Mutations in a minibinder against a bacterial DUF1214 domain-containing protein

The starting design was an 87-residue helical minibinder that rested its third and fourth helices against a bacterial DUF1214 domain-containing protein. All structures and binding outcomes described here came from computation, and none was measured.

Target sequence: MPEDAIYPLNMGDDQGTPLDGANKYVLHFDKGEAPPVNAFWSITLYDPEGFQVGNTLNRFAVSSWMPFKTNADGSLDIYFQNESPGKALEANWLPAPEGAFNLTMRLYGPKSEALTGKWSPPAVKRL

Starting binder sequence: REKEIKKVVKKLEGLSPKDMKKVLKKFLKDFVKEISGDSNMDEDYIEAMISNIADILVDQFLEYGGESFREIMLAAAPLLMMLFKGQ

The binder's Met49, Asn52, Ile53, Ile56, Leu79, Leu80 and Leu83 gathered around Trp65, on a target loop. Helix 3 ran from the target's Pro67 to its Asn38, while helix 4 lay across strand residues including Phe40, Ser42, Thr44 and Tyr108. Each candidate was built on, and compared with, the best design up to that point, called the parent sequence.

Taken on its own, tryptophan in place of Tyr45 was predicted to disfavor binding. The helix 3 tyrosine had leaned on the target's Pro67, and the larger ring reached Met66 as well. Farther along the helix, however, the binder's Tyr64 lost its hydrogen bond and packing with the target's Asn38, so the extra bulk may have disturbed the helix's seating. Tyr45 stayed.

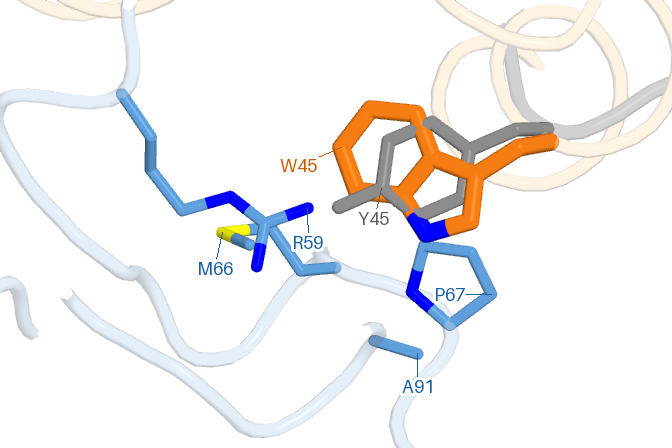
Tryptophan (new side chain, orange) in place of Tyr45 (old side chain, gray), with the target's Arg59, Met66 and Pro67 in blue. The close-ups each come from a single predicted structure, whose polar contacts are dashed; the text counts only contacts that most of the models share.

Carrying asparagine in place of Leu83, the binder was expected to bind far more strongly than the parent sequence. This helix 4 leucine had packed against the target's Ala61, Trp65 and Met66, whereas asparagine hydrogen-bonded to the backbone of Phe60 and Ala61. A short amide probably suited the spot because it could satisfy backbone groups that a hydrocarbon could not. The mutation was carried forward.

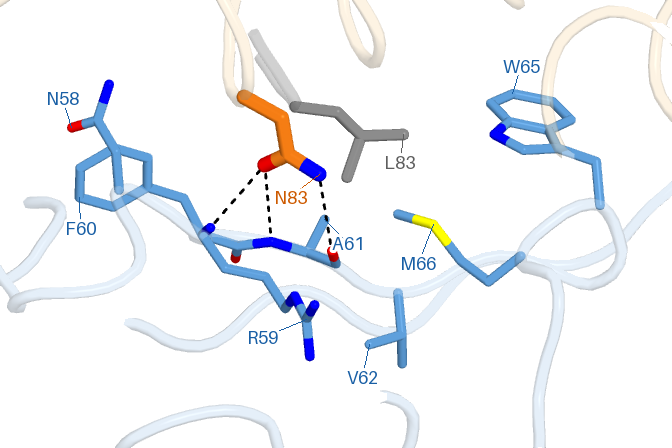
Asparagine in place of Leu83, with the target's Phe60, Ala61, Trp65 and Met66.

Grafting tyrosine in place of Met82 onto the parent sequence loosened its modelled grip on the target. Methionine, on helix 4, had touched the target's Thr44, Gln52 and Phe60. Tyrosine missed Thr44, and the binder's Tyr45 lost a hydrogen bond to the target's Arg59 that had appeared with Asn83. The rigid ring may have been too bulky here, and Met82 was retained.

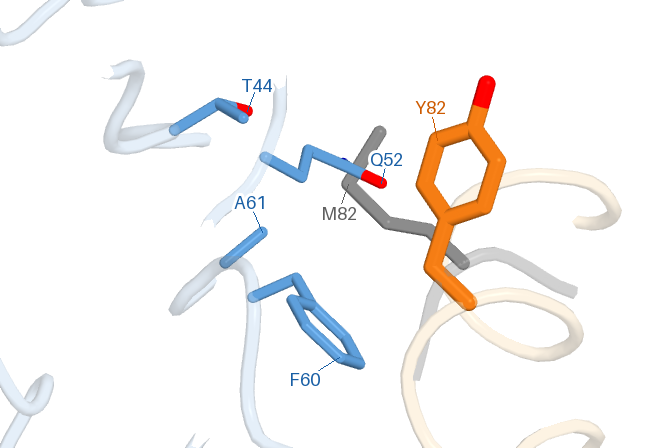
Tyrosine in place of Met82, near the target's Thr44, Gln52 and Phe60.

As a single change, leucine in place of Ile53 appeared to favor binding in the prediction. Both isomers packed from helix 3 against the target's Trp65, but with leucine the binder's Met49 also reached the target's Met66 and Pro67, and its Leu80 regained a contact with Trp65. Moving the branch away from the backbone may have let these neighbors settle better, although the binder's Ala76 left Trp65 and its Tyr45 let go of Arg59. This candidate became the parent sequence.

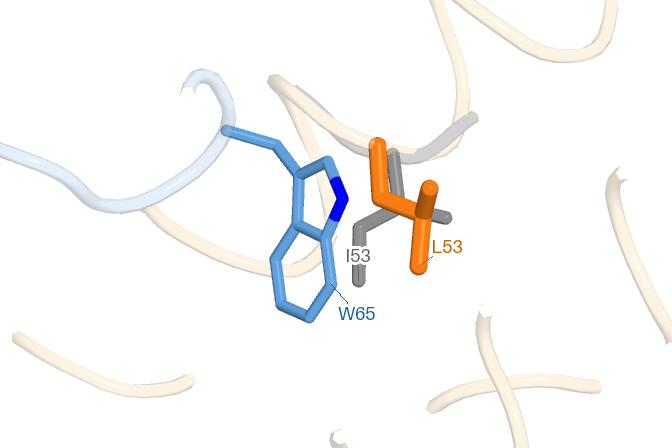
Leucine in place of Ile53, beside the target's Trp65.

With threonine in place of Leu79, the binder was computed to be far weaker than the parent sequence. Leucine had extended from helix 4 to the target's Phe40, Ser42 and Trp65. Threonine traded that packing for a hydrogen bond to Tyr108, and the binder's Gln60 came away from the target's Asn38 and Ala39. A small polar residue probably left a largely hydrophobic space underfilled. The mutation was dropped.

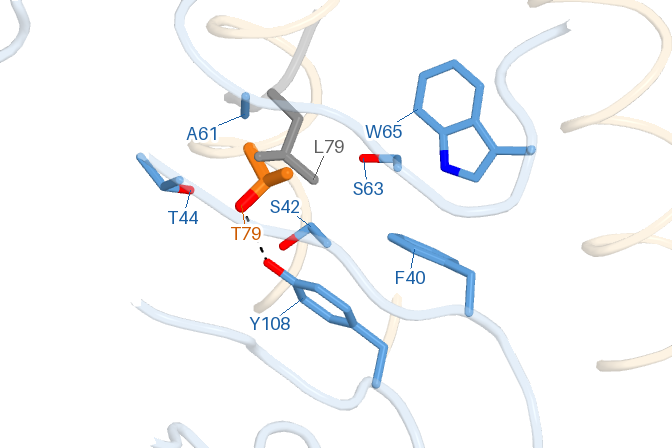
Threonine in place of Leu79, among the target's Phe40, Ser42, Trp65 and Tyr108.

Introducing alanine in place of Pro17 left the predicted grip about the same. The position lay on helix 2, and neither residue made lasting contact with the target. The binder's Ala76 took over from Leu80 in touching the target's Trp65, with no evident consequence. Pro17 was kept.

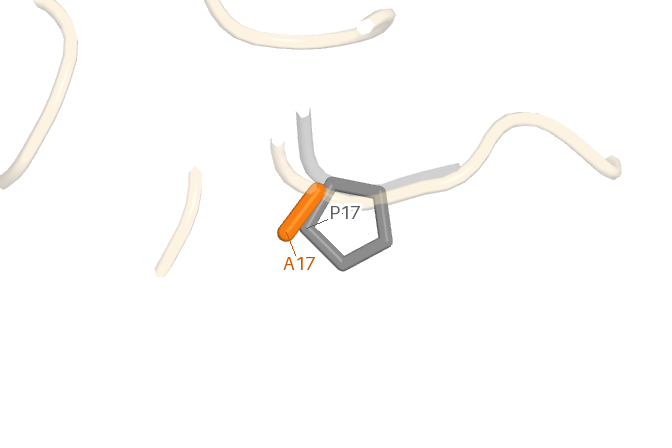
Alanine in place of Pro17, with no target residue near enough to be drawn.

By itself, leucine in place of Met82 was predicted to be roughly neutral for binding. Like tyrosine before it, leucine touched the target's Gln52 and Phe60 and missed Thr44. Losing Thr44 therefore seemed a poor explanation for the tyrosine result, and the ring's size or polarity a likelier one. The parent sequence kept methionine.

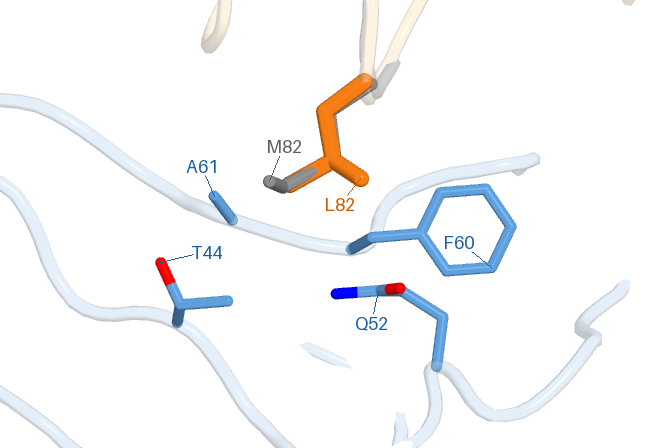
Leucine in place of Met82, near the target's Thr44, Gln52 and Phe60.

Carrying valine in place of Ala75, the design was modelled as a weaker binder than the parent sequence. The helix 4 alanine had sat against the target's Tyr108, and valine added Phe40. On helix 3, though, Met49 lost the target's Pro67 and Ile56 lost its Ala39. The branched side chain may have wedged a closely fitting surface apart, and it was not adopted.

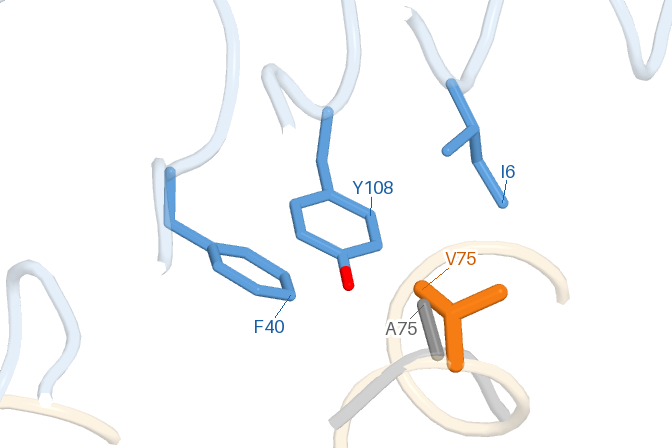
Valine in place of Ala75, with the target's Ile6, Phe40 and Tyr108.

Putting glutamine in place of Asn83 greatly loosened the computed grip. Asparagine had packed against the target's Arg59 while bonding to the backbone of Phe60 and Ala61. Glutamine, one methylene longer, instead hydrogen-bonded to Trp65 and touched Met66. Since both carry an amide, the position seemed to depend on delivering that group at the right distance. Asn83 remained.

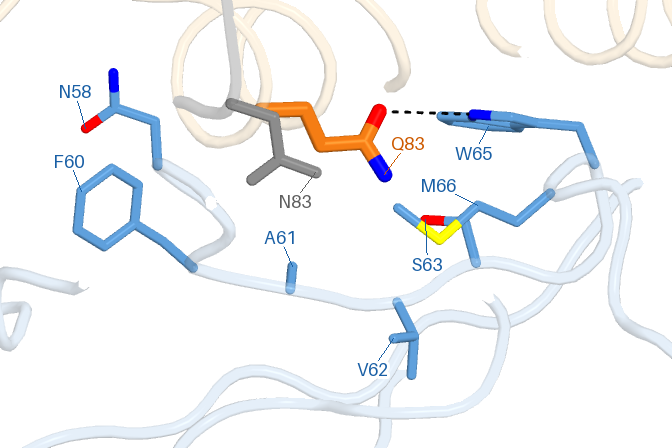
Glutamine in place of Asn83, with the target's Phe60, Ala61, Trp65 and Met66.

Taken alone, phenylalanine in place of Leu53 was expected to disfavor binding. The ring still met the target's Trp65, but the binder's Met49 slipped off Pro67 and its Ile56 off Ala39. With isoleucine also predicted to trail leucine, shape appeared to matter here beyond simple hydrophobicity. Leu53 stayed.

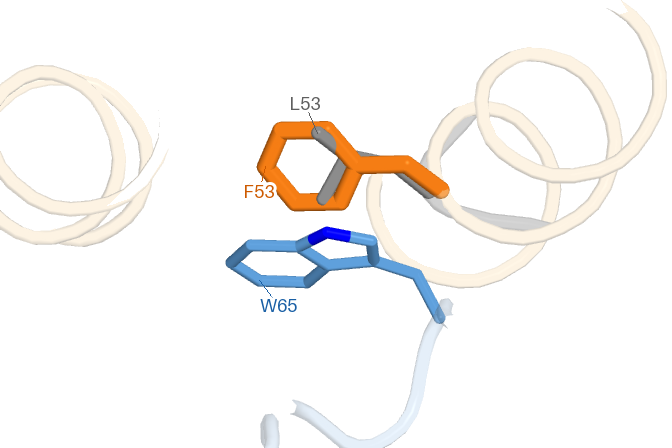
Phenylalanine in place of Leu53, beside the target's Trp65.

With isoleucine in place of Leu80, the binder was predicted to bind much as the parent sequence did. Either residue packed from helix 4 against the target's Trp65, suggesting less sensitivity to branching than at position 53. The binder's Met49 again lost the target's Pro67, so that loss alone was unlikely to explain the earlier setbacks. Leu80 was retained.

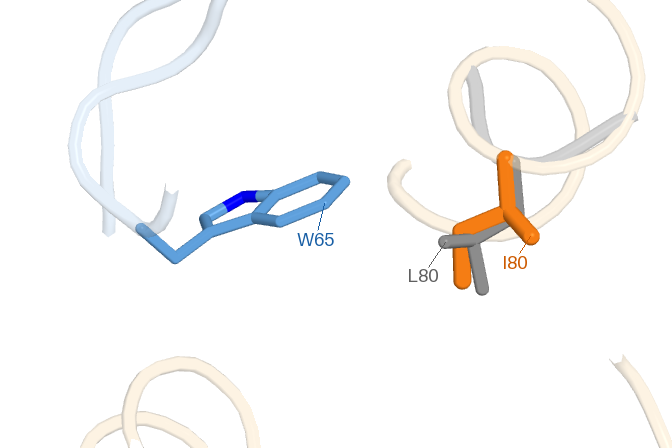
Isoleucine in place of Leu80, beside the target's Trp65.

Grafting arginine in place of Met49, methionine in place of Leu53 and serine in place of Gln87 onto the parent sequence sharply loosened its modelled grip. The binder adopted a different pose, in which Arg49 formed salt bridges with the target's Glu3 and Asp4 instead of packing on Trp65, Met66 and Pro67. Position 53 lost Trp65, and the C-terminal position 87 lost the target's Asn58. A charge in the hydrophobic cluster was a plausible cause, but the mutations were not separated. None was kept.

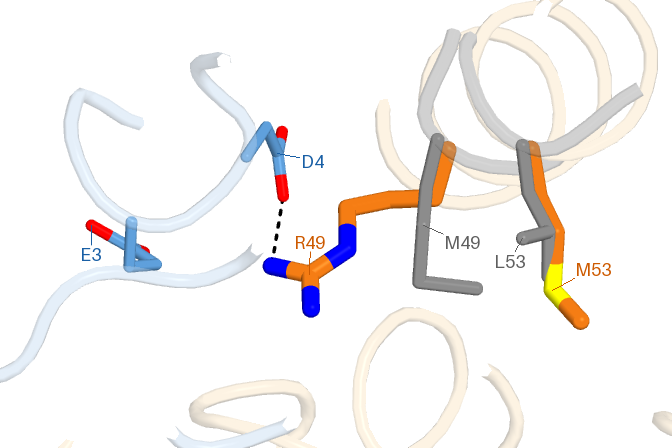
Arginine in place of Met49 and methionine in place of Leu53, with the old binder laid onto the new pose near the target's Glu3 and Asp4.

Taken together, methionine in place of Asn52, lysine in place of Leu79 and leucine in place of Met82 were predicted to disfavor binding strongly. The complex could not be placed with confidence, so no new contacts could be read. Leu82 had been tolerated alone, which cast suspicion on removing Asn52's hydrogen bond to the backbone of the target's Trp65, on putting a charge beside its Phe40, or on both. The parent sequence stood.

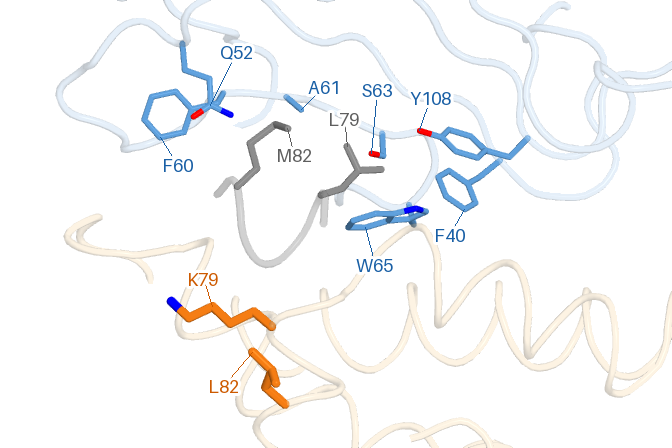
Lysine in place of Leu79 and leucine in place of Met82, laid onto the earlier design's pose near the target's Phe40, Gln52, Phe60 and Trp65.

Carrying tryptophan in place of Asn52, the binder was computed to be much weaker than the parent sequence. Tryptophan spread from helix 3 over the target's Trp65, Met66 and Pro67 but gave up the hydrogen bond to the Trp65 backbone. The binder's Met82 also left the target's Gln52 and Phe60. Broader packing apparently could not make up for the lost polar anchor, and crowding may have added to the cost. Asn52 stayed.

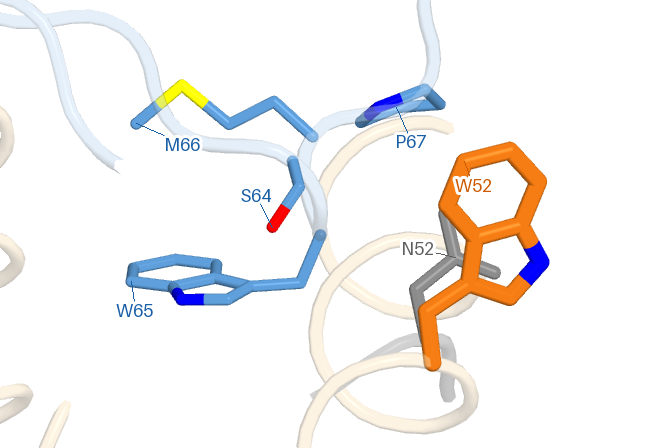
Tryptophan in place of Asn52, against the target's Trp65, Met66 and Pro67.

Placing asparagine in place of Leu79 greatly weakened the predicted hold on the target. It hydrogen-bonded to the target's Ser63 but abandoned Phe40, Ser42 and Trp65, and the binder's Asn83 lost its bonds to the target backbone. As with threonine, a new hydrogen bond seemed a poor exchange for leucine's hydrophobic packing. Leu79 was kept.

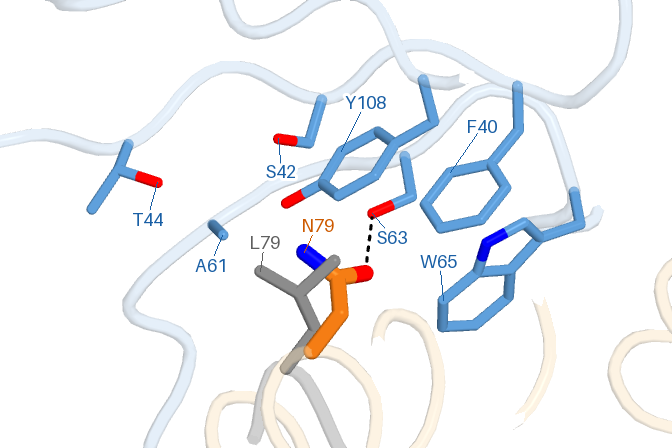
Asparagine in place of Leu79, among the target's Phe40, Ser42, Ser63 and Trp65.

In combination, proline in place of Ala48, arginine in place of Asn52 and aspartate in place of Asn83 were expected to disfavor binding heavily. The pose shifted. Pro48 still touched the target's Pro67, Arg52 packed on Trp65 and Pro67, and Asp83 on Ala61, but the backbone hydrogen bonds of both asparagines were gone. Aspartate lacks the amide's donor group, and proline can distort a helix, so any of the mutations could have contributed. All were discarded.

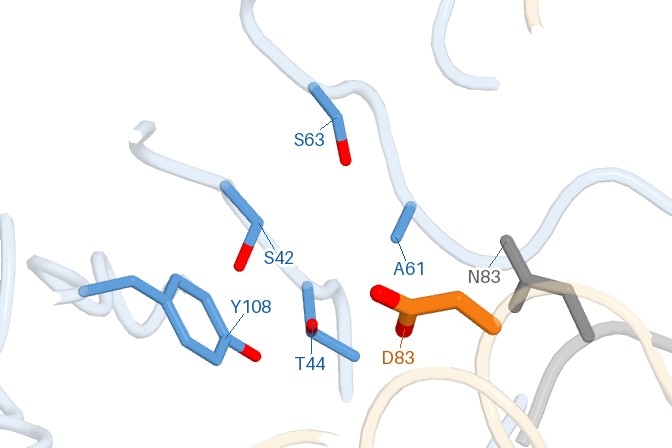
Aspartate in place of Asn83, with the old binder laid onto the new pose near the target's Thr44, Ala61 and Ser63.

Carrying leucine in place of Met41, valine in place of Gln60 and phenylalanine in place of Tyr64, the design was predicted to bind more strongly than the parent sequence. Position 41, in a binder loop, made no lasting target contact before or after. On helix 3, Val60 and Phe64 gave up hydrogen bonds to the target's Asn38 while still packing on Ala39 and Asn38, respectively. Phe64 also reached the target's Met1 and Pro2, and the binder's Ser68 and Ile72 engaged Met1, though Met82 left Gln52 and Phe60. Nonpolar packing at this edge may have helped, but no single mutation could be credited. The set was carried forward.

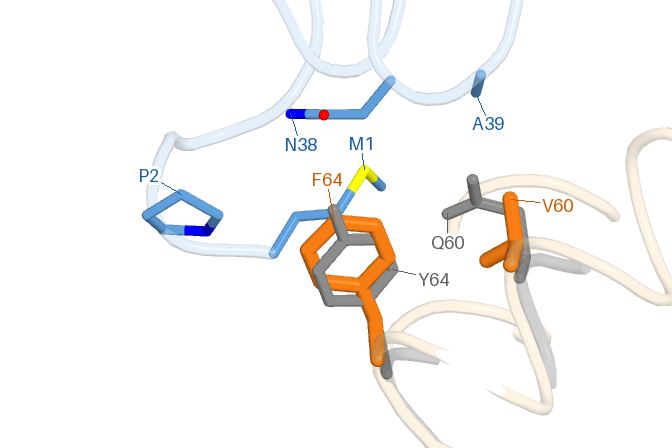
Phenylalanine in place of Tyr64 and valine in place of Gln60, with the target's Met1, Pro2, Asn38 and Ala39.

That candidate was the best overall, combining Leu41, Leu53, Val60, Phe64 and Asn83. Its interface was modelled with confidence, and it was predicted to bind far better than the starting design.

Final binder sequence: REKEIKKVVKKLEGLSPKDMKKVLKKFLKDFVKEISGDSNLDEDYIEAMISNLADILVDVFLEFGGESFREIMLAAAPLLMMNFKGQ

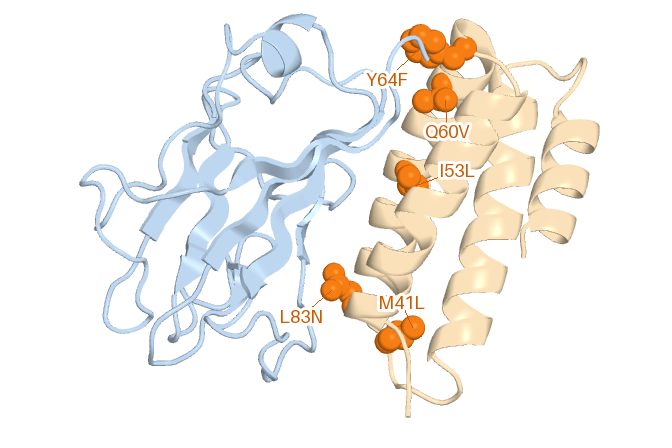
The final complex, with the target in pale blue, the binder in pale orange and side chains that differ from the start as orange spheres.

For this target, the predictions favored a close-fitting hydrophobic cluster around its Trp65 and Phe40, flanked by short amides bonded to its backbone. On the binder, that meant leucine at 79 and 53, supported by Met49 and Ile56, with asparagine at 52 for the Trp65 backbone and at 83 for the Phe60 and Ala61 backbone. Position 75 did better with alanine than valine, while 80 accepted leucine or isoleucine and 82 methionine or leucine. Nonpolar residues at 60 and 64 were favored as part of a set, with the caveat that their surroundings included the target's N-terminus, which could differ if this sequence is one domain of a longer protein.

The predictions weighed against polar residues at 79, a longer amide at 83, and larger aromatic side chains at 45, 52, 53 and 82. Charges at 49, 52, 79 and 83 also fared badly, though only alongside other mutations. Extra contacts at a mutated position were no guarantee of better predicted binding, and preserving the central packing and both asparagine anchors appeared to matter more.